# Side-chain chemistry of a minibinder against a DUF4387 protein

The site on this DUF4387 domain-containing protein from Lactobacillales mixes nonpolar side chains with acidic and basic ones, largely on beta strands. A binder has to cover the nonpolar surface while leaving each nearby charge either a suitable partner or access to water.

Target sequence: MTQLRDYARVICSKNSGPFELTFDILFDNLEDYDHFVASDVLTKESFAKLYQLKVSDIITFEHVKPARGIKITIPRPWSQGSVGESDMHGSQQYANLLSIEIPEK

Starting minibinder, 92 residues: SHLTPEERIRVYLRLILAALRRGDEWRFGMHVMEAFDYKEPGKALARILAIIEGYAGDLERIVEESREYLREKGWSESLVEDVARELRRVLG

The two are predicted to dock like this:
């Protein structure tokens, strides 16, 4: 088992528009991408559980194969916390993804 | 700066095709992901890339299929012609 932080080339998040948060996961090559997608460790359902969302709250869950990437967009999770939001650009919200375990090829 | 959806297609098509021609897989992937930040432009570019892959080596088919797709989706004739010109320039 390898953790996503060590498997993917890029894992990041950012605010996208006024009320949305976007995550990008990029892989070094198509082989790593295909293995990750086939492993099914990150799906719309498992992402929703990890971020304590309803599946229906997920705005985008796209497999962008030409880029070897996955793009996920959700509503901002900080409803009342916009006053106390410490990550104004949303750039640190990907932390929950880092420890996802990927089975060996 | 603000770009219209059509300006975003023109910009990202140029960047994507330049990376593709150069064999620069990292820049290719980055440009494709950035284009997908802009929903409709990203979808258009994804379809054009699928057409390029599907008709590899058949430039006129790639151009005609791309023109037909863009027209069907309601993109302007100015964009359709600019895309055709860029495909011919880079892939021709």
């Amino acid at each position: 088992m390898t953790q996503l932080r060590d498997y993917a080339r890029v894992i990041c998040s950012k605010n996208s528009g006024p009320f949305e948060l976007t995550f990008d996961i990029l892989f070094d090559n198509l082989e790593d991408y295909d293995h990750f997608v086939a492993s099914d460790v990150l799906t719309k359902e498992s992402f929703a559980k990890l971020y304590q969302l309803k599946v229906s709250d997920i705005i985008t869950f796209e497999h962008v194969k030409p880029a070897r990437g996955i793009k996920i967009t959700i509503p901002r999770p900080w409803s009342q916390g916009s006053v106390g939001e410490s990550d104004m650009h949303g750039s640190q919200q990907y932390a929950n993804l880092l420890s996802i375990e990927i089975p060996e090829k | 700066s603000h770009l219209t959806p059509e300006e975003r297609i023109r910009v990202y098509l140029r960047l994507i095709l330049a990376a593709l021609r150069r064999g620069d897989e990292w820049r290719f992937g980055m440009h494709v992901m950035e284009a997908f930040d802009y929903k409709e432009p990203g979808k258009a570019l994804a379809r054009i890339l699928a057409i390029i892959e599907g008709y590899a080596g058949d430039l006129e088919r790639i151009v005609e299929e791309s023109r037909e797709y863009l027209r069907e989706k309601g993109w302007s004739e100015s964009l359709v012609e600019d895309v055709a010109r860029e495909l011919r320039r880079v892939l021709g």

All structures and outcomes here are inferred from a computer model, not measured. Each candidate carries a substitution made in the reference, meaning the best design up to that point, and is compared with it.

The starting binder meets the target mainly through helix 2. Binder Met33 lies among target Asp24, Leu26, Val64, Ala67, Gly69 and Lys71, and binder Asp37 pairs with target Lys14 and Lys71. The binder's Trp26, Phe28, Val32 and Phe36 add packing, as does Leu49 from helix 3.

## Glu25Gln

Glu25Gln, in binder helix 2, leaves the modelled interface about as it was. Both glutamate and glutamine only graze target Arg68. An acid near an arginine can be attractive, but removing the charge has little effect, which suggests that it contributes little in this pose. The starting design remains the reference.

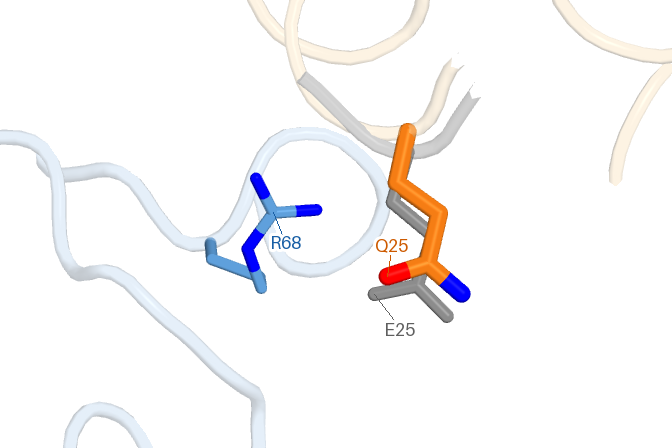
Glu25Gln beside target Arg68, with the old side chain in gray, the new one in orange and the target in blue. Here and below, any dashes link polar atoms that lie close in one sampled model; a bond that most other predictions lack is treated as absent in the text.

## Asp37Tyr

With Asp37Tyr in helix 2, the candidate is less likely to bind, by the model. Aspartate forms salt bridges with target Lys14 and Lys71, which a bulky, neutral tyrosine cannot replace. The model finds no reliable placement for this candidate, so the lost charge pairing is a plausible cause only.

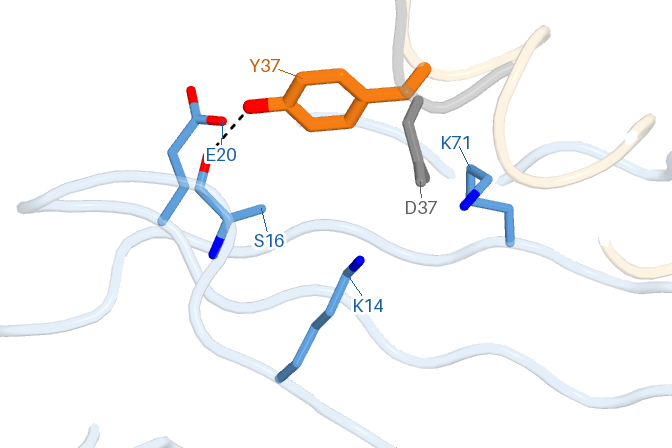
Asp37Tyr with target Lys14, Ser16, Glu20 and Lys71.

## Leu49Met

Leu49Met, in helix 3, makes no appreciable difference to the predicted chance of binding. Leucine rests against target Pro66, and methionine is a more flexible side chain of similar nonpolar character. Its pose is too uncertain to show whether that contact survives, and leucine stays.

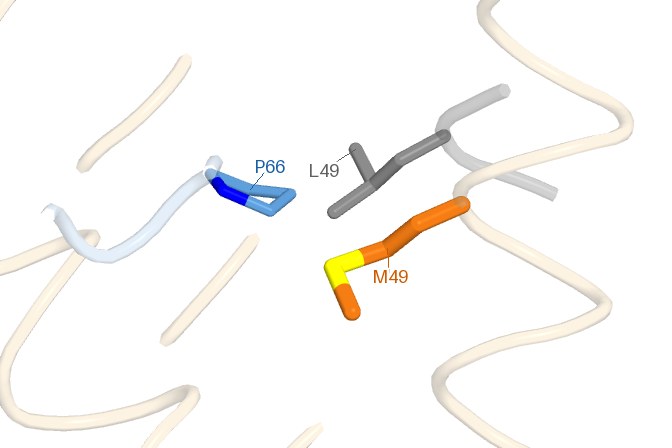
Leu49Met next to target Pro66.

## Lys39His

The loop substitution Lys39His gives a candidate about as likely to bind as the reference, by the model. Lysine has no persistent target partner in the starting design, so there seems to be little to lose. The histidine version is not placed with confidence, and the reference is unchanged.

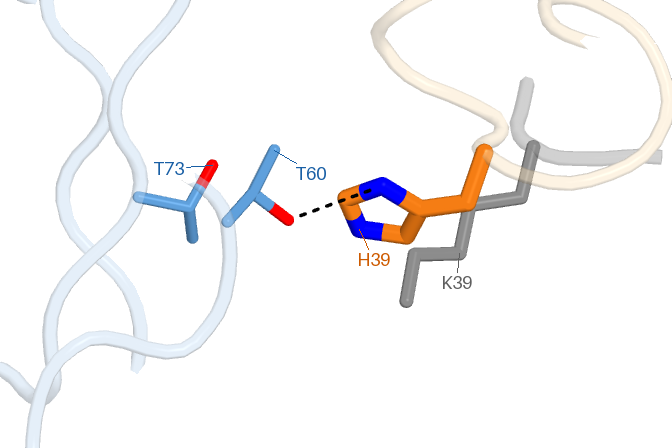
Lys39His with target Thr60 and Thr73.

## Asp37Glu

The modelled interface deteriorates with Asp37Glu. Glutamate keeps the negative charge that pairs with target Lys14 and Lys71, but carries it one methylene farther from the helix. No dependable pose emerges; the inference is that the position of the carboxylate matters as well as its charge.

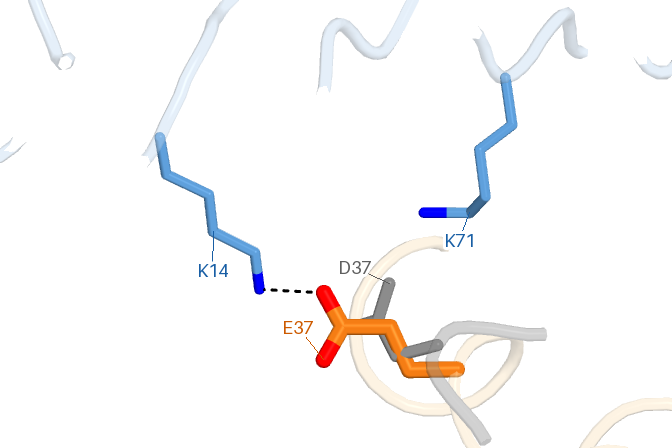
Asp37Glu alongside target Lys14 and Lys71.

## Phe36Leu

With Phe36Leu in helix 2, the modelled interface improves. Leucine touches the same target residues as phenylalanine, Val64 and Lys71, so the contacts alone do not explain the gain. A smaller aliphatic group may fit more easily than a rigid ring against the valine and the hydrocarbon stem of the lysine. This candidate becomes the reference, and Leu36 is carried forward.

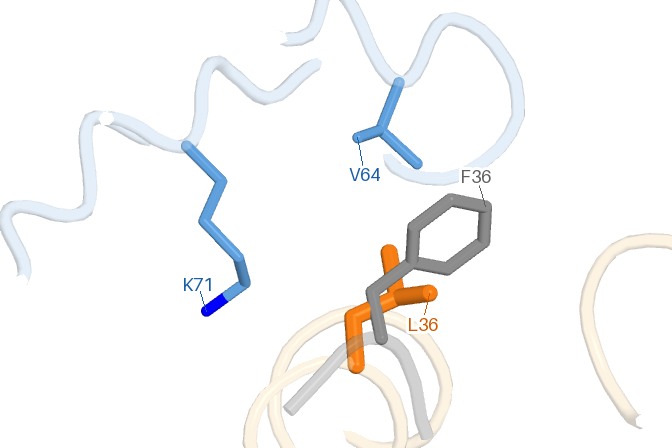
Phe36Leu with target Val64 and Lys71.

## Met33Val

Met33Val makes binding far less likely, by the model. In the reference, this helix 2 methionine reaches target Asp24, Leu26, Val64, Ala67, Gly69 and Lys71, and makes a backbone hydrogen bond to that lysine. Valine is short, branches close to the backbone and is less suited to a helix. It probably cannot span the same patch, although the candidate has no trustworthy pose to confirm this.

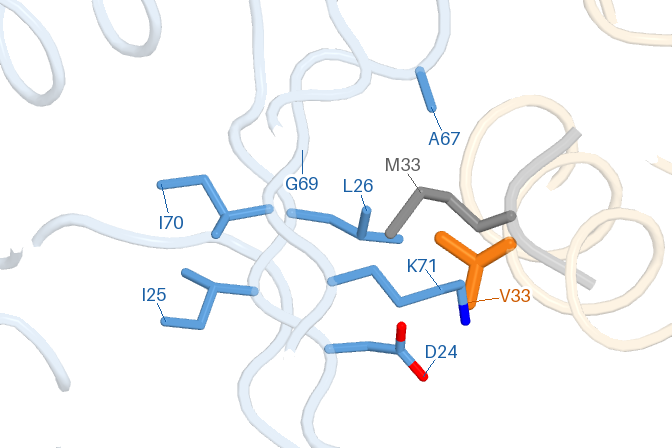
Met33Val among target residues including Asp24, Leu26, Ala67, Gly69 and Lys71.

## Trp26Asp

The modelled interface deteriorates sharply on making Trp26Asp in helix 2. Tryptophan lies against target Arg9, Val10 and Leu26. Aspartate could in principle pair with the arginine, but it gives up a broad ring that covers nonpolar surface. That loss is a likely reason, though the new placement is unresolved.

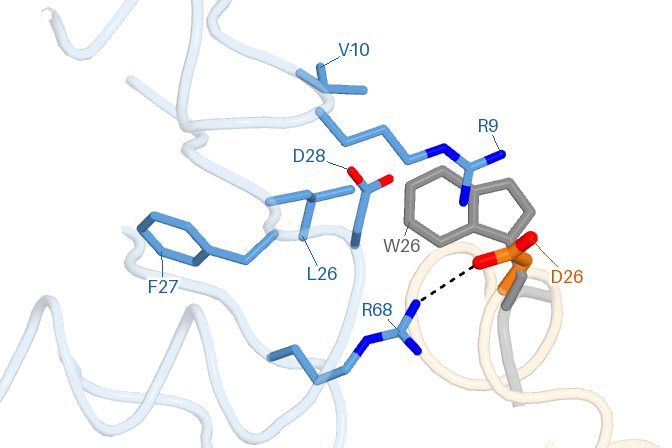
Trp26Asp with nearby target residues, including Arg9, Val10, Leu26 and Arg68.

## Trp26Arg

Trp26Arg yields a candidate that is less likely to bind, by the model. Whether any of tryptophan's contacts with target Arg9, Val10 and Leu26 persist is unclear, because the pose is uncertain. The setback is smaller than with aspartate, perhaps because arginine's long stem and flat end partly imitate the ring. Trp26 is retained.

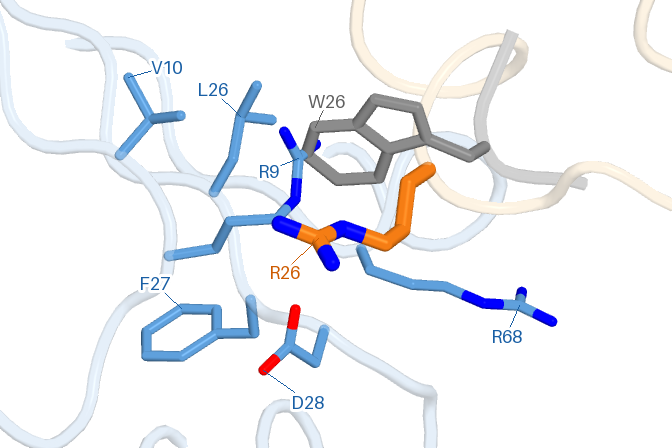
Trp26Arg near target Arg9, Val10, Leu26, Asp28 and Arg68.

## Asp37Glu in the Leu36 background

When Asp37Glu is made alongside Leu36, the modelled interface deteriorates greatly. The reference aspartate bridges to target Lys14 and Lys71 while sitting close to the like charge of target Asp24. A longer acid might miss the lysines or approach that aspartate too closely. Without a settled pose, these possibilities cannot be separated.

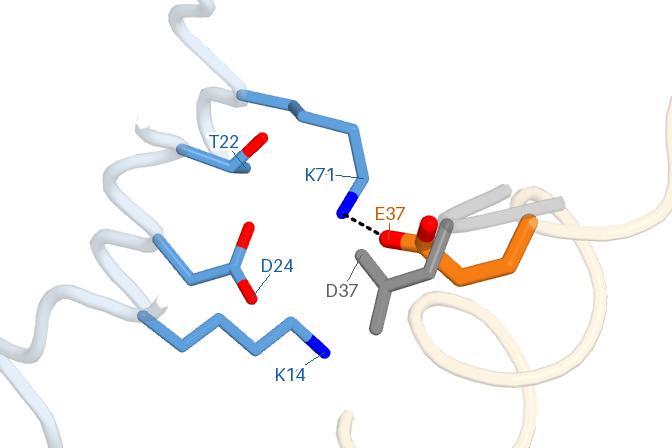
Asp37Glu with target Lys14, Thr22, Asp24 and Lys71.

## Leu36Lys

Leu36Lys lowers the predicted likelihood of binding. Lysine preserves leucine's packing against target Val64 and Lys71 and adds a salt bridge to target Glu62, but binder Met33 loses its backbone hydrogen bond to Lys71. A positive charge beside that target lysine may disturb it, costing more than the new ion pair returns. The reference keeps leucine.

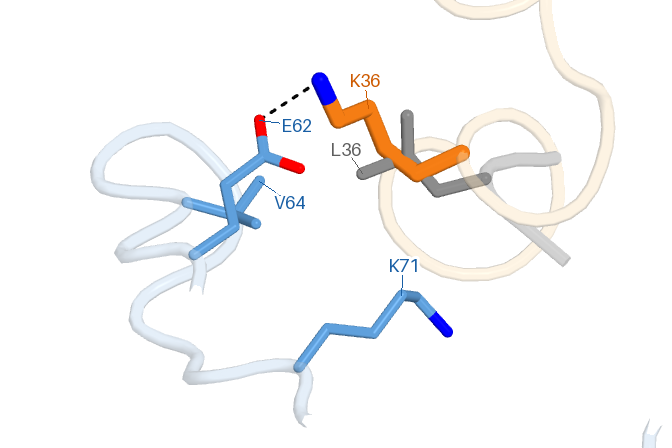
Leu36Lys beside target Glu62, Val64 and Lys71.

## Leu36Glu

With the opposite charge, Leu36Glu, the design is much less likely to bind, by the model. Leucine's nonpolar contact with target Val64 and Lys71 gives way to an arrangement the model cannot pin down. Burying a carboxylate near target Glu62 could be costly, and the two charged variants together suggest that this position prefers a neutral side chain.

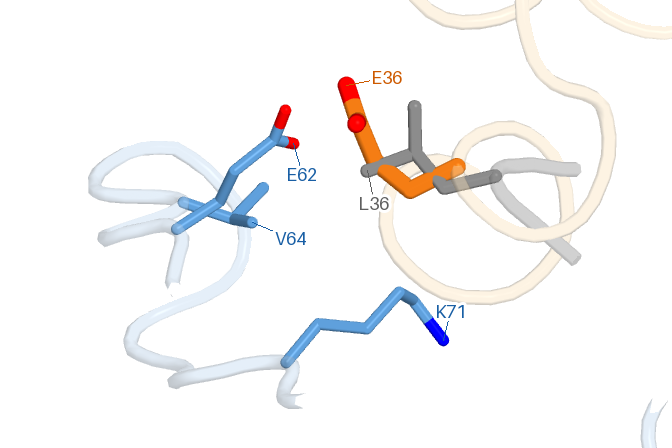
Leu36Glu beside target Glu62, Val64 and Lys71.

## Gly29Trp

Gly29Trp, in helix 2, causes a large deterioration of the modelled interface. Glycine makes only glancing contact with target Ala67, which might look like room to fill. The tryptophan candidate has no well-defined pose, however. Possibly the lack of a side chain lets the helix approach closely, and a large ring obstructs it.

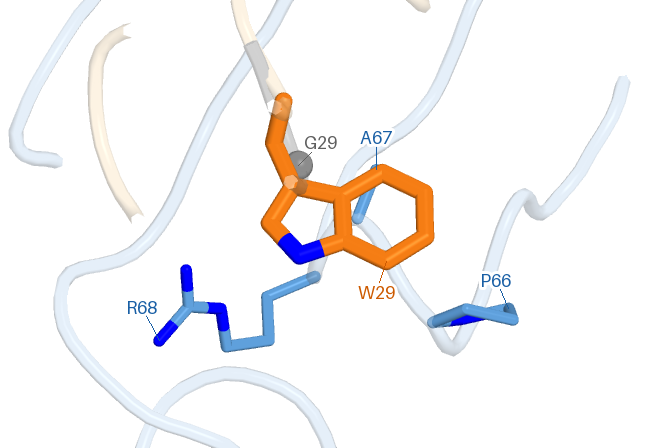
Gly29Trp with target Pro66, Ala67 and Arg68.

## Asp37Gly

By the model, Asp37Gly leaves the design far less likely to bind. Glycine removes any repulsion from target Asp24, but also the carboxylate that pairs with target Lys14 and Lys71, and it may loosen the helix. The pose is unreliable. Taken with tyrosine and glutamate, the result points to a need for a short acid here.

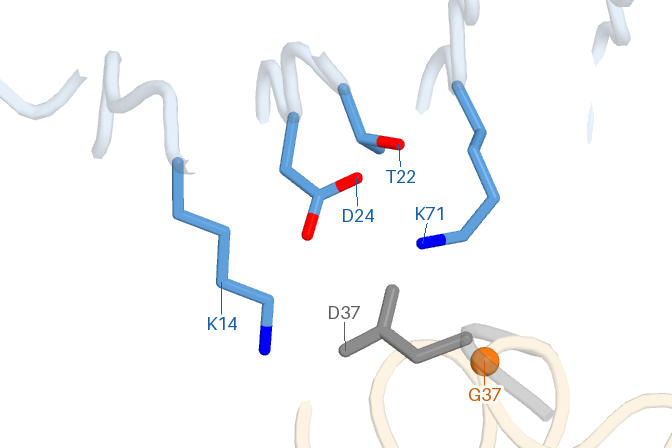
Asp37Gly amid target Lys14, Thr22, Asp24 and Lys71.

## Met33Trp

Enlarging the side chain through Met33Trp makes the modelled interface deteriorate severely. Methionine can bend to follow the surface around target Leu26, Val64 and Gly69, whereas tryptophan is wide and rigid. Crowding is a reasonable guess, as the model offers no firm placement to inspect.

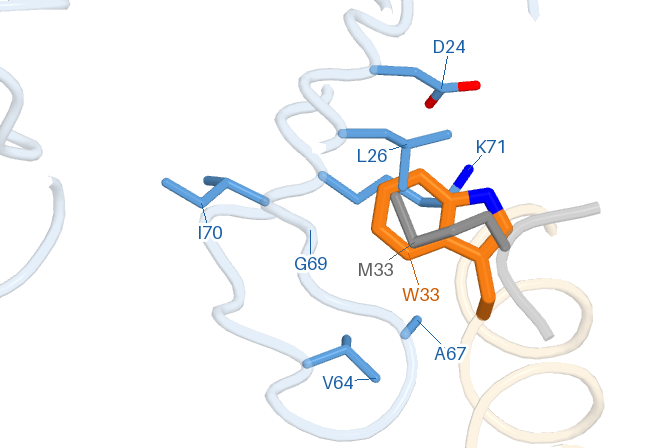
Met33Trp among target residues including Asp24, Leu26, Val64, Gly69 and Lys71.

## Met33Leu

The Met33Leu candidate is far less likely to bind, by the model. Leucine resembles methionine in size and hydrophobicity, yet no convincing pose shows it taking over the contacts around target Leu26, Gly69 and Lys71. Since smaller, larger and similarly sized replacements all fare badly, methionine's slender, unbranched shape appears to be what suits this patch.

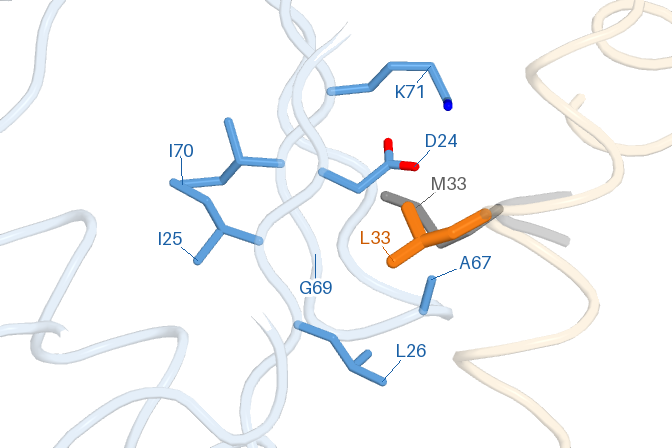
Met33Leu with target Asp24, Leu26, Ala67, Gly69 and Lys71 among those drawn.

## Phe28Ala

The Phe28Ala candidate is far more likely to bind, by the model. Phenylalanine in helix 2 leans on target Pro66, while alanine has no lasting target contact, and the binder shifts. Binder Trp26 leaves target Arg9 and Val10 for Ala67 and Arg68, and binder Met30 also comes against Ala67. A backbone hydrogen bond from binder Glu25 to target Arg68 is lost.

The ring may have been holding the helix in a less favorable position, so a residue that touches the target is not necessarily helping. Ala28 joins Leu36 in the new reference.

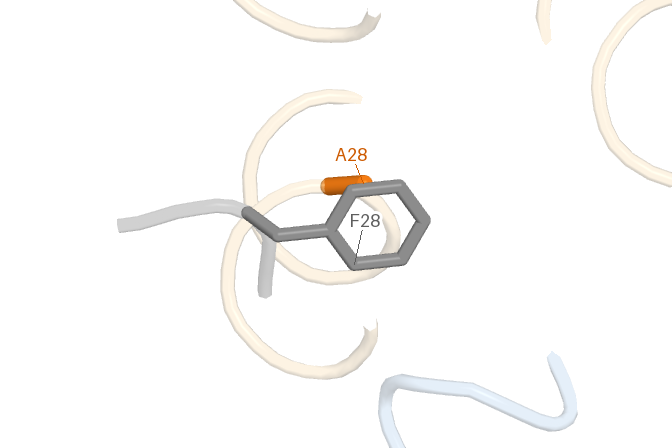
Phe28Ala, with the old binder laid onto the new pose and no target residue close enough to draw.

## Glu25Leu

Glu25Leu brings a steep deterioration in the modelled interface. The direct contacts are faint: glutamate brushes target Pro66, and leucine brushes target Arg68. The binder moves, however. Its Trp26 returns from target Ala67 and Arg68 to Arg9 and Val10, and its Val32 replaces its Met30 against target Ala67.

This undoes much of the rearrangement seen with Phe28Ala. Glutamine was tolerated in the starting design, so polarity here may matter more than charge, though the contacts do not show why the pose changes. Glu25 stays.

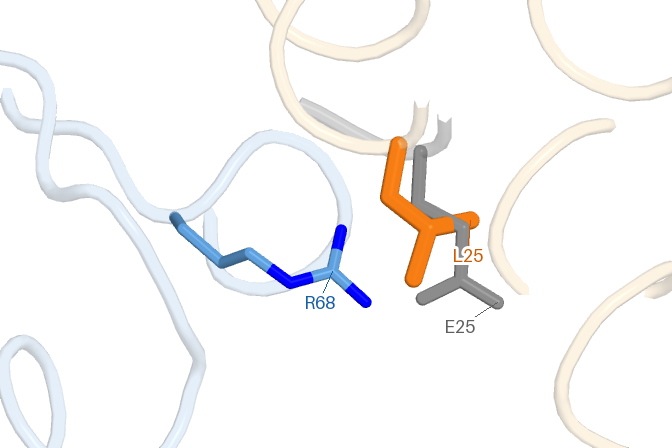
Glu25Leu near target Arg68, with the old binder overlaid on the new pose.

## Lys39His in the Ala28/Leu36 background

Added to Phe28Ala/Phe36Leu, Lys39His improves the modelled interface. In this reference the loop lysine forms a salt bridge with target Glu20 and touches target Ile59. Histidine hydrogen bonds to Glu20, keeps Ile59 and also reaches target Thr73, while binder Asp37 gains contact with target Asn15.

A compact polar ring seems well suited to combining hydrogen bonding with packing. The same substitution was neutral earlier, plausibly because position 39 did not yet engage the target. His39 is carried forward.

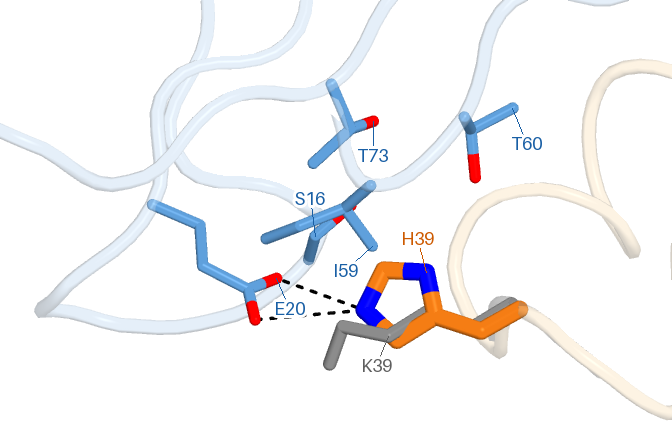
Lys39His with target Ser16, Glu20, Ile59, Thr60 and Thr73.

## Phe28Ala/Phe36Leu/Lys39His

The best design overall is Phe28Ala/Phe36Leu/Lys39His. It is far more likely to bind than the start, by the model, and its interface is predicted with confidence.

Final sequence: SHLTPEERIRVYLRLILAALRRGDEWRAGMHVMEALDYHEPGKALARILAIIEGYAGDLERIVEESREYLREKGWSESLVEDVARELRRVLG

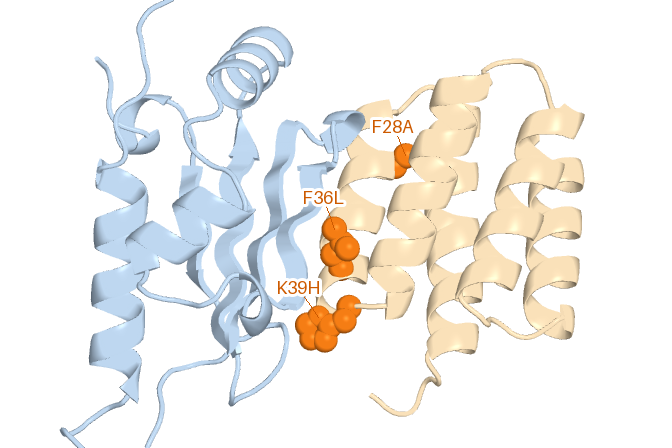
The whole final complex, with the target in pale blue, the binder in pale orange and side chains that differ from the start as orange spheres.

## What the target asks of a binder

The predictions favor an interface carried by binder helix 2. Position 33 calls for a flexible, unbranched methionine lying across target Asp24, Val64, Gly69 and Lys71. Position 37 calls for aspartate, which in the final pose pairs with target Lys71, touches Asn15 and makes a backbone hydrogen bond to Ser16. Tryptophan is preferred at 26, against target Ala67 and Arg68, and leucine at 36, against target Glu62 and Lys71.

Around these, the model favors small residues at binder positions 28 and 29, a polar one at 25, and histidine at 39 once the loop reaches target Glu20 and Ile59. Helix 3 adds contacts whose importance is less tested: binder Lys43 meets target Ile59, Thr60 and Glu62, and binder Leu49 and Glu53 meet target Pro66.

The predictions argue against branching or bulk at 33, lengthening or removing the acid at 37, charges at 26 or 36, leucine at 25, and large rings at 28 or 29.